Reading a Nanobody Interface: Replacements Against CheB

The target is CheB, the chemotaxis-specific methylesterase and response regulator of candidate division NC10 bacterium CSP1-5.

Target sequence: MKKIKILLANRPRMLREVVREIIEAQPDMEVVGEVPDPVELLVAVKDTVADAVILDLEDSEEPGLASHLLAGYPNLTIVGLAPNGKTAFVRPGRREIVDPTGANILSALRQASMSPCSSEEQVKKGESP

Starting binder, a nanobody numbered straight along its chain: EVQLVESGGGLVQPGGSLRLSCAASGRTFGSYPMGWYRQAPGKGRELVAGIDSSGDPFGYADSVKGRFTISRDNAKNTLYLQMNSLRPEDTAVYYCAFAQRDDGDSFYSFKRYWGQGTLVTVSS

Structure prediction before any mutation:
Amino acid sequence: MKKIKILLANRPRMLREVVREIIEAQPDMEVVGEVPDPVELLVAVKDTVADAVILDLEDSEEPGLASHLLAGYPNLTIVGLAPNGKTAFVRPGRREIVDPTGANILSALRQASMSPCSSEEQVKKGESP
Amino acid sequence: EVQLVESGGGLVQPGGSLRLSCAASGRTFGSYPMGWYRQAPGKGRELVAGIDSSGDPFGYADSVKGRFTISRDNAKNTLYLQMNSLRPEDTAVYYCAFAQRDDGDSFYSFKRYWGQGTLVTVSS
């Protein structure tokens, strides 16, 4: 079974632990590291070949860490999650998760891994190998 | 082993400018992403700005965007932070750092190398 490989980069430890438990309960997902420091995260994304990163919403706003990661890893999915859990976005395409329950975050991760194209019309679609 | 030495801190009036430098002694750091961090009194250490090994900046803190610029000169083995329009809340000890993966792979871990810090005080 191919699993979605996820790095957790939220700085609040309690939030990160909640998110880890939600993901690790899923048979199609695995946490491959917890790396809240952005400098270390840059190394970790390269080393783990992660499919997705979950980080603090402030780090997903732009320009910043999220845009830098996407420039180097265009197929990476980034979920920005507010520390209070009330706001989340998915990148690329900056899609808001209006009610970021665990189920809605998981659904966004699954959907993004199946369709990495941006939301722009006429963006060239890469053919799947 | 890499040693990092920060310099350029000092006392400056609000609205002023400072340029921090971080030099590695004995070894180059050109293959590592790096960052400037700061720690204000009574607070934790926070990233101010990061830069990858190619010289591309990332991760500016919201409070410094548009005012601070991180850069590096790999030929001179030096990291810089240009700080403009300084404010009292920028008062902190500033550190440069880089990280590399430790040699273990059964548990993801990092070794981080820090400088000793340079104090920036912004006060009228």

Every structure and every binding outcome below is computed; none has been measured.

The first round puts arginine in place of glycine at binder position 35, in CDR1. Gly35 has no side chain to offer and only grazes the target's Val39. Choose one label for G35R: beneficial, detrimental, or neutral.

Prediction: Detrimental, by a wide margin. The model no longer settles on a reliable placement for the binder, so there are no new contacts to read. A likely reason is size: arginine is long and charged, and it replaces the smallest residue of all. The starting design remains the incumbent.

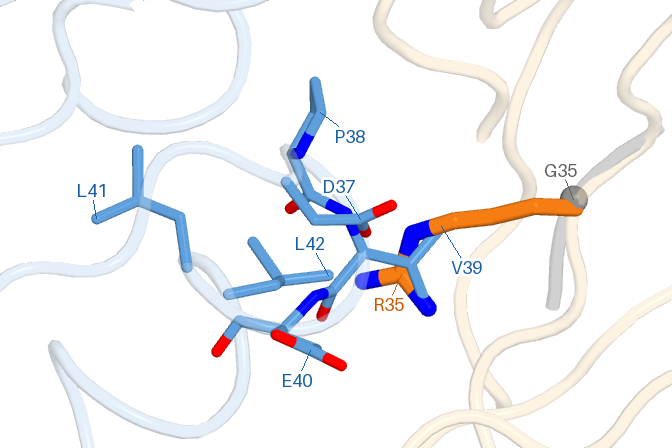
G35R laid onto the earlier design's pose, with the old side chain gray, the new one orange, and target residues including Asp37, Val39 and Leu42 blue. Throughout, dashed lines are the polar contacts of just the one model drawn; a bond that most other predictions lack is treated as absent in the text.

Two binder positions change next. Phe58, in CDR2, lies against the target's Pro38, Val39, Leu42, Leu65 and His68. Arg112, in CDR3, forms salt bridges with the target's Asp37 and Glu40. The replacements are F58V/R112Y. Is the F58V/R112Y variant worth pursuing for binding?

Prediction: No, it binds far worse. Again no trustworthy pose emerges. Valine is smaller than phenylalanine, and tyrosine lacks the positive charge that answers two acids, so either loss could plausibly hurt. The round can't say which matters more. The incumbent stays.

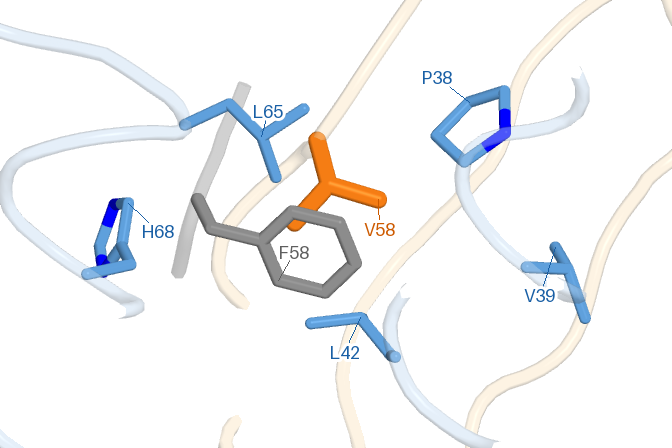
Close-up of F58V beside the target's Pro38, Val39, Leu42, Leu65 and His68.

Next door in CDR2, Gly59 makes no steady contact with the target. The replacement is G59Q, which gives this position a polar side chain. Is the G59Q variant a stronger binder than the running best?

Prediction: Yes, stronger. Gln59 now rests against the target's Pro38 and hydrogen-bonds to its Asp59, while the backbone of the binder's Phe58 gains a hydrogen bond with the backbone of Leu65. The gain probably comes from a side chain reaching the target where there was none. G59Q is carried forward as the new incumbent.

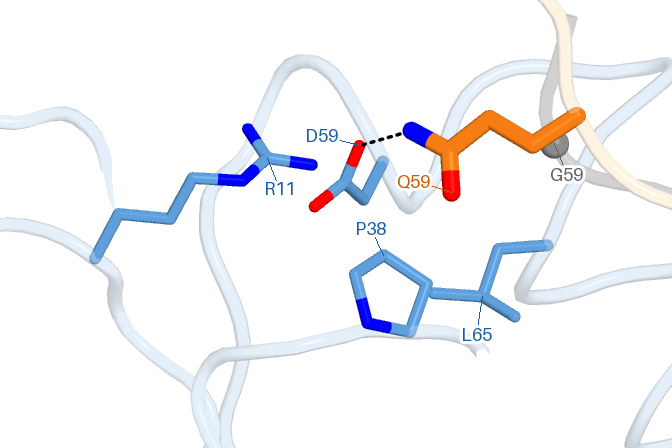
Close-up of G59Q with the target's Arg11, Pro38, Asp59 and Leu65.

In CDR3, the binder's Arg101 makes only slight contact with the target's Asp47. The replacement, R101P, trades a long charged side chain for a compact nonpolar one. I wonder if you could help me understand the effect of R101P on how well the binder recognises the target.

Prediction: Recognition looks essentially the same. Pro101 sits against the target's Val43 instead. A small nonpolar contact may simply offset the loss of a weak one to an acid. The incumbent keeps Arg101.

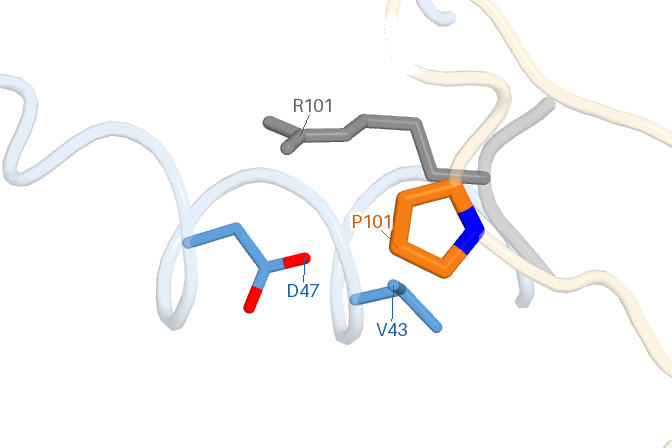
Close-up of R101P with the target's Val43 and Asp47.

This round pairs P33A/D56E. Pro33, in CDR1, nestles against the target's Val39, Leu42 and Val43. Asp56, in CDR2, just reaches His68. Choose one label for P33A/D56E: beneficial, detrimental, or neutral.

Prediction: Detrimental. Glu56 makes fuller contact with His68, and Gln59 gains contact with Leu65, yet Ala33 keeps only a faint touch on Val39 and Leu42. The smaller alanine may leave the nonpolar patch poorly covered, though two replacements made together can't settle that. The incumbent is unchanged.

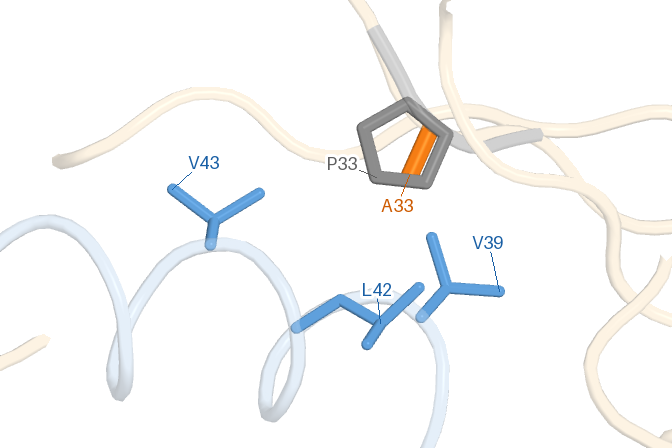
Close-up of P33A with the target's Val39, Leu42 and Val43.

Now D52Q/F107W. The binder's Asp52, in CDR2, contacts the target's His68 and hydrogen-bonds to it. Phe107, in CDR3, lies against Gly33 and Glu34. Is the D52Q/F107W variant worth pursuing for binding?

Prediction: Not for binding; it's about the same. Gln52 keeps the hydrogen bond to His68, and the backbone of the binder's Pro57 adds another. Trp107 holds Gly33 and Glu34 and extends to Arg20. These extra contacts bring no predicted gain, and the contacts don't explain why. The incumbent stays.

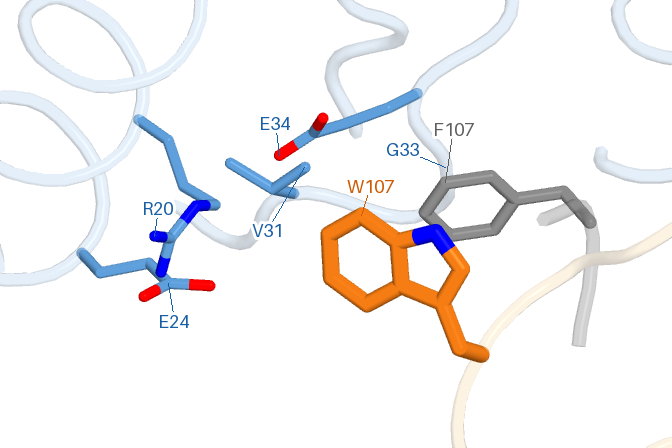
Close-up of F107W, the old binder laid onto the new pose, with target residues including Arg20, Val31, Gly33 and Glu34.

Phe58 returns, paired with Phe110 of CDR3, as F58I/F110Y. Phe58 covers the target's Pro38, Val39, Leu42, Leu65 and His68, and shares a backbone hydrogen bond with Leu65. Phe110 touches Val35, Glu40, Val43 and Ala44. Is the F58I/F110Y variant a stronger binder than the running best?

Prediction: No, weaker. Ile58 keeps Pro38, Leu42 and His68 but loses Val39, Leu65 and the backbone hydrogen bond. Tyr110 touches the same four residues as Phe110 did. The visible losses are therefore at position 58, perhaps because isoleucine lacks the broad aromatic ring, but the pair isn't separated here. The incumbent stays.

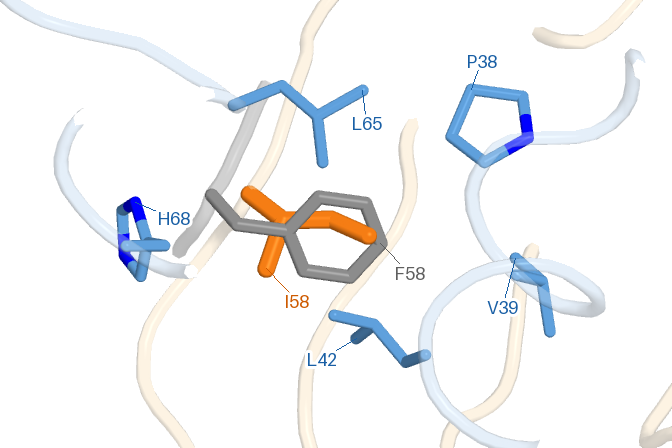
Close-up of F58I with the target's Pro38, Val39, Leu42, Leu65 and His68.

P33A now appears alone. The binder's Pro33 still lies against the target's Val39, Leu42 and Val43. I wonder if you could help me understand the effect of P33A on how well the binder recognises the target.

Prediction: Recognition suffers. Ala33 grazes Val39 and Leu42 and loses Val43. With no partner to share the blame, this replacement is enough to cause a predicted loss, most likely because alanine offers too little nonpolar surface. The incumbent keeps Pro33.

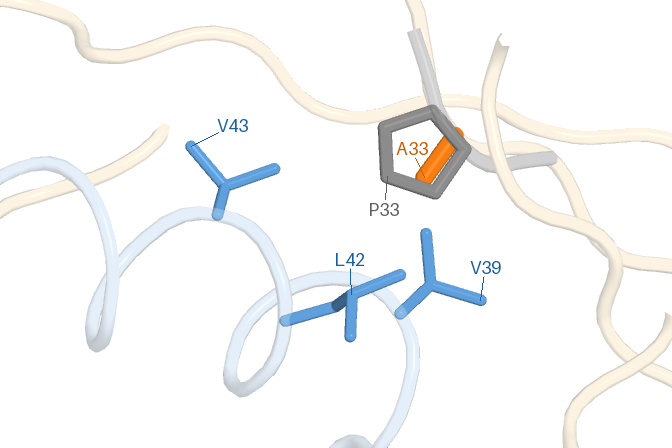
Close-up of P33A, made alone, with the target's Val39, Leu42 and Val43.

R101P comes back with a companion, Y108F, also in CDR3. The binder's Arg101 has a slight contact with the target's Asp47, and Tyr108 has equally slight ones with Gly33 and Glu34. Choose one label for R101P/Y108F: beneficial, detrimental, or neutral.

Prediction: Beneficial. Phe108 now lies against Val35, Val43, Ala44, Asp47 and Thr48, and shares a backbone hydrogen bond with Val32. Pro101 meets Val43 and Asp47. Some contacts disappear: Gln59 to Asp59, Ala99 to Glu40 and Phe107 to Glu34. Since R101P alone changed little, the gain probably needs Phe108, whose ring without a hydroxyl suits a largely nonpolar patch. Y108F alone is untested. Both replacements are carried forward.

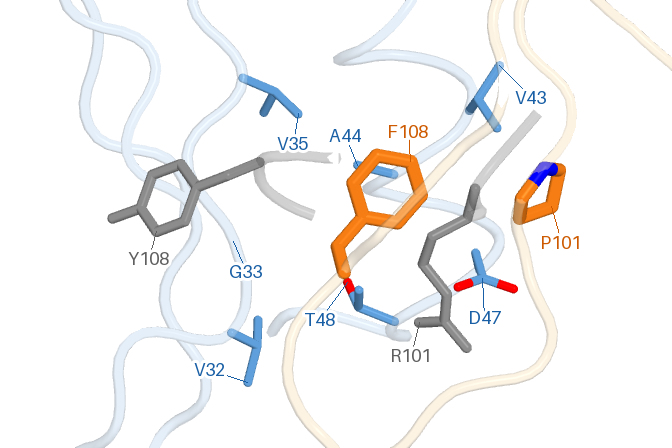
Close-up of R101P/Y108F, the old binder laid onto the new pose, with target residues including Val32, Val43, Ala44 and Asp47.

This round is Y32W/R112L. The binder's Tyr32, in CDR1, only brushes the target's Val43. Arg112 holds salt bridges to Asp37 and Glu40 and also lies against Glu40. Is the Y32W/R112L variant worth pursuing for binding?

Prediction: No, it binds far worse. The binder moves to a different pose, where Trp32 meets the target's Val18 and Ile22, and Leu112 meets Met14 and Leu15. Leucine can't form a salt bridge, so losing the charge may help release the original site, but Y32W could contribute too. The incumbent stays.

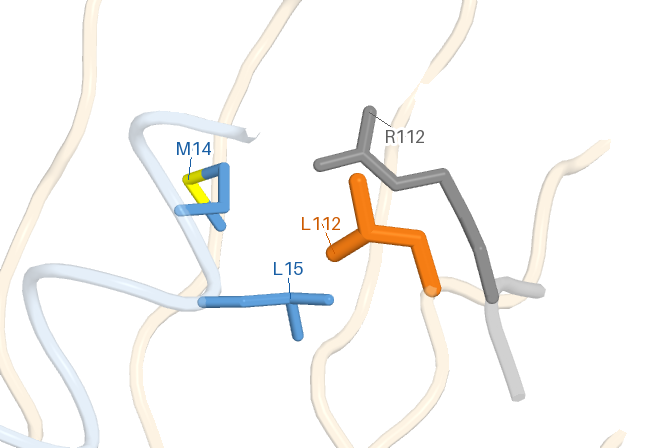
Close-up of R112L, the old binder laid onto the new pose, with the target's Met14 and Leu15.

Next comes P33V/D102R. The binder's Pro33 rests on the target's Val39, Leu42 and Val43, while Asp102, in CDR3, has no steady contact. Is the P33V/D102R variant a stronger binder than the running best?

Prediction: No, about equivalent. Val33 touches the same three residues as proline did, and Arg102 still has no steady contact. Valine is bulkier than alanine and nonpolar, which may be why this contact survives. The incumbent stays.

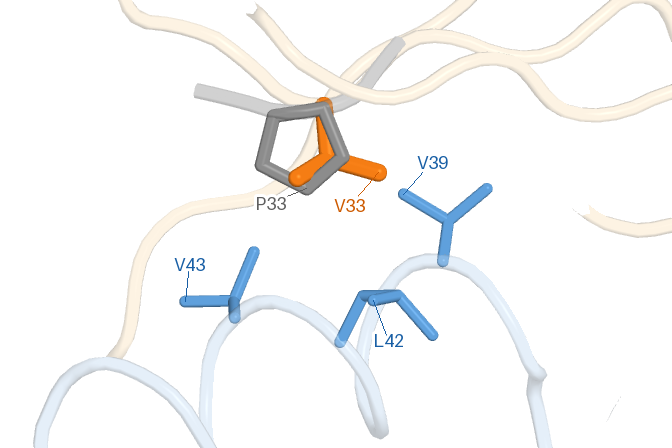
Close-up of P33V with the target's Val39, Leu42 and Val43.

Two CDR3 residues change in P101F/F107M. The binder's Pro101 sits against the target's Val43 and Asp47, and Phe107 against Arg20, Val31, Val32 and Gly33. I wonder if you could help me understand the effect of P101F/F107M on how well the binder recognises the target.

Prediction: Recognition suffers badly. No dependable pose remains. Phenylalanine may be too large at 101, and methionine gives up the aromatic ring at 107, but the pair leaves the cause open. The incumbent stays.

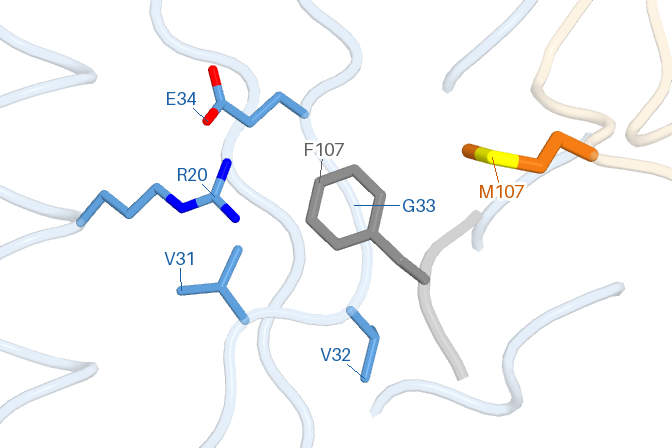
F107M laid onto the earlier design's pose, with target residues including Arg20, Val31, Val32 and Gly33.

Position 101 is now changed alone, as P101L. The binder's Pro101 touches the target's Val43 and Asp47. Choose one label for P101L: beneficial, detrimental, or neutral.

Prediction: Detrimental, by a wide margin. Leu101 keeps Asp47 but loses Val43. Around it, Phe108 loses its backbone hydrogen bond with Val32 and its contact with Val43, and Phe107 loses Val32. Phe108 gains Gly33, and Phe110 gains Val35 and Val43, without making up the difference. The bulkier leucine probably disturbs its neighbours. The incumbent keeps Pro101.

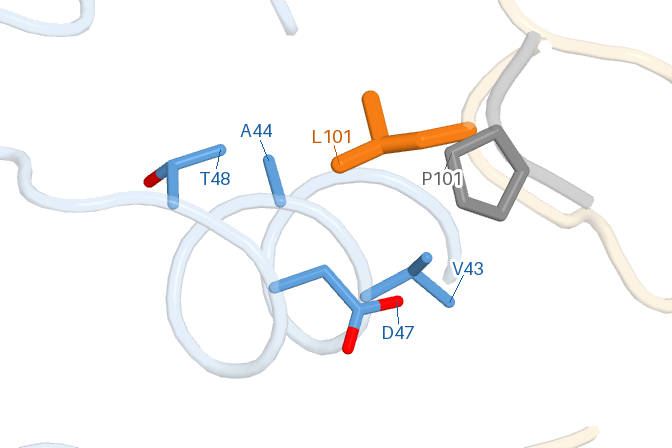
Close-up of P101L with the target's Val43, Ala44, Asp47 and Thr48.

Now D102R/R112K. The binder's Asp102 has no steady contact, and Arg112 forms salt bridges with the target's Asp37 and Glu40. Is the D102R/R112K variant worth pursuing for binding?

Prediction: Yes, it binds better. Lys112 keeps both salt bridges, as its positive charge allows, and Arg102 still makes no steady contact. Leu47 gains Val39, while Pro33 loses Val39 and Phe58 loses Leu65. These small shifts don't clearly explain the gain, and neither replacement can claim it alone. Both are carried forward.

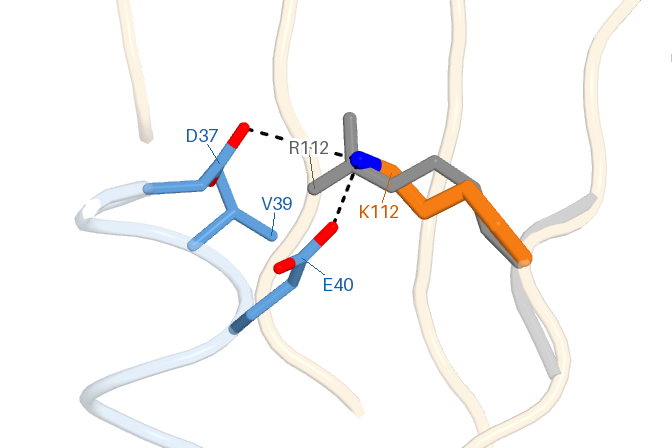
Close-up of R112K with the target's Asp37, Val39 and Glu40.

The binder's Phe58 changes alone, to a negatively charged residue: F58E. It covers the target's Pro38, Val39, Leu42 and His68. Is the F58E variant a stronger binder than the running best?

Prediction: No, far weaker. The model finds no reliable pose. A charged side chain is a poor match for a mostly nonpolar patch, which probably accounts for the loss. The incumbent stays.

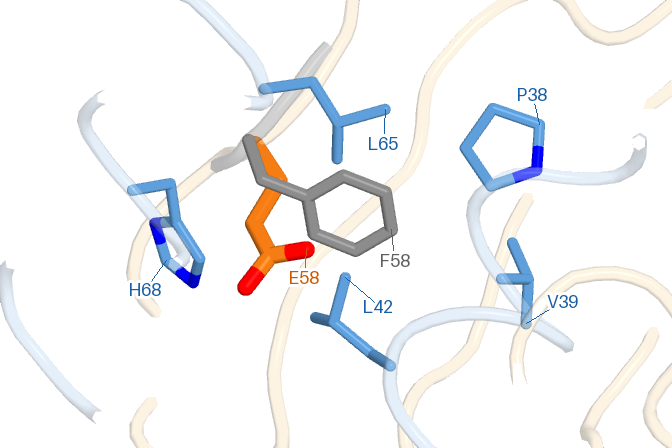
F58E laid onto the earlier design's pose, with the target's Pro38, Val39, Leu42, Leu65 and His68.

The same position is changed to tyrosine: F58Y. The binder's Phe58 again starts against the target's Pro38, Val39, Leu42 and His68, and the replacement keeps the ring but adds a hydroxyl. I wonder if you could help me understand the effect of F58Y on how well the binder recognises the target.

Prediction: Recognition suffers badly. Tyr58 keeps Pro38, Leu42 and His68 and gains a backbone hydrogen bond with Leu65, but loses Val39. Leu47 also loses Val39, and Gln59 loses Pro38, while Tyr37 gains Val39. The added polar group may fit poorly here, though the contacts only partly explain so large a drop. The incumbent stays.

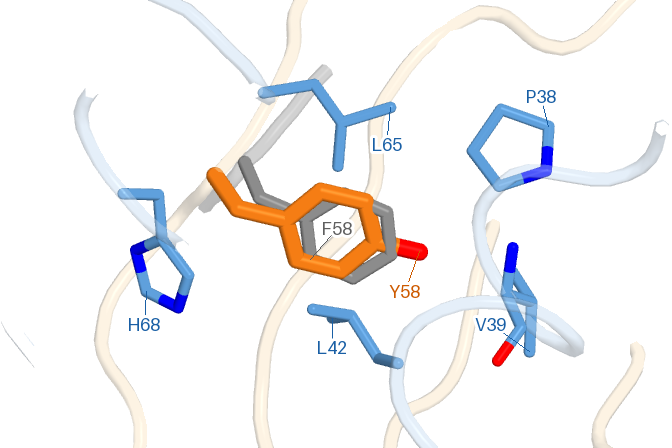
Close-up of F58Y with the target's Pro38, Val39, Leu42, Leu65 and His68.

The rounds end with the D102R/R112K design as the overall best. It carries G59Q, R101P, Y108F, D102R and R112K, and is predicted to bind far better than the starting design.

Final binder sequence: EVQLVESGGGLVQPGGSLRLSCAASGRTFGSYPMGWYRQAPGKGRELVAGIDSSGDPFQYADSVKGRFTISRDNAKNTLYLQMNSLRPEDTAVYYCAFAQPRDGDSFFSFKKYWGQGTLVTVSS

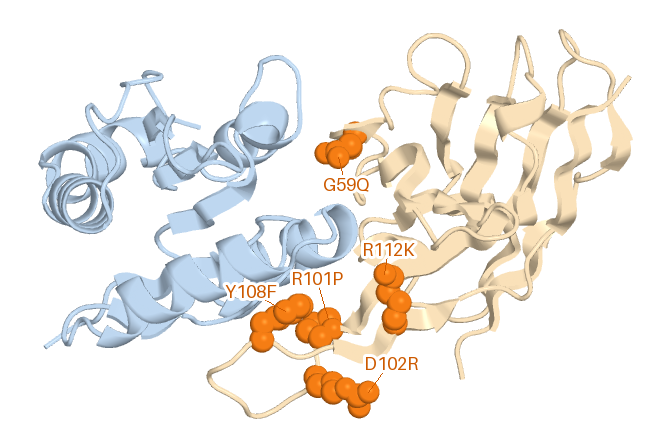
The whole final complex, target pale blue and binder pale orange, with side chains that differ from the start as orange spheres.

What does this target want from a binder? The predictions favor phenylalanine at 58, set against Pro38, Val39, Leu42 and His68. Glutamate and tyrosine each fail there alone, and valine and isoleucine fail in pairs. At 112 they favor a positive charge facing Asp37 and Glu40: lysine serves in the best design, while tyrosine and leucine accompany large losses in pairs.

Position 33 needs enough nonpolar bulk for Leu42 and Val43. Proline works, valine appears to hold in a pair, and alanine is too small. At 108, phenylalanine looks well suited to the patch around Val43 and Ala44, though it was tested only with R101P. Beside it, compact Pro101 is favored over leucine. At 107, an aromatic ring seems the safer choice: tryptophan is tolerated in a pair, while methionine appears only in a failed one.

Glutamine at 59 improves on glycine, and at 52 a side chain that can hydrogen-bond to His68 seems sufficient. Avoid a bulky charge at 35. Treat 102 as unresolved, since arginine there touches nothing steadily and was never tried alone.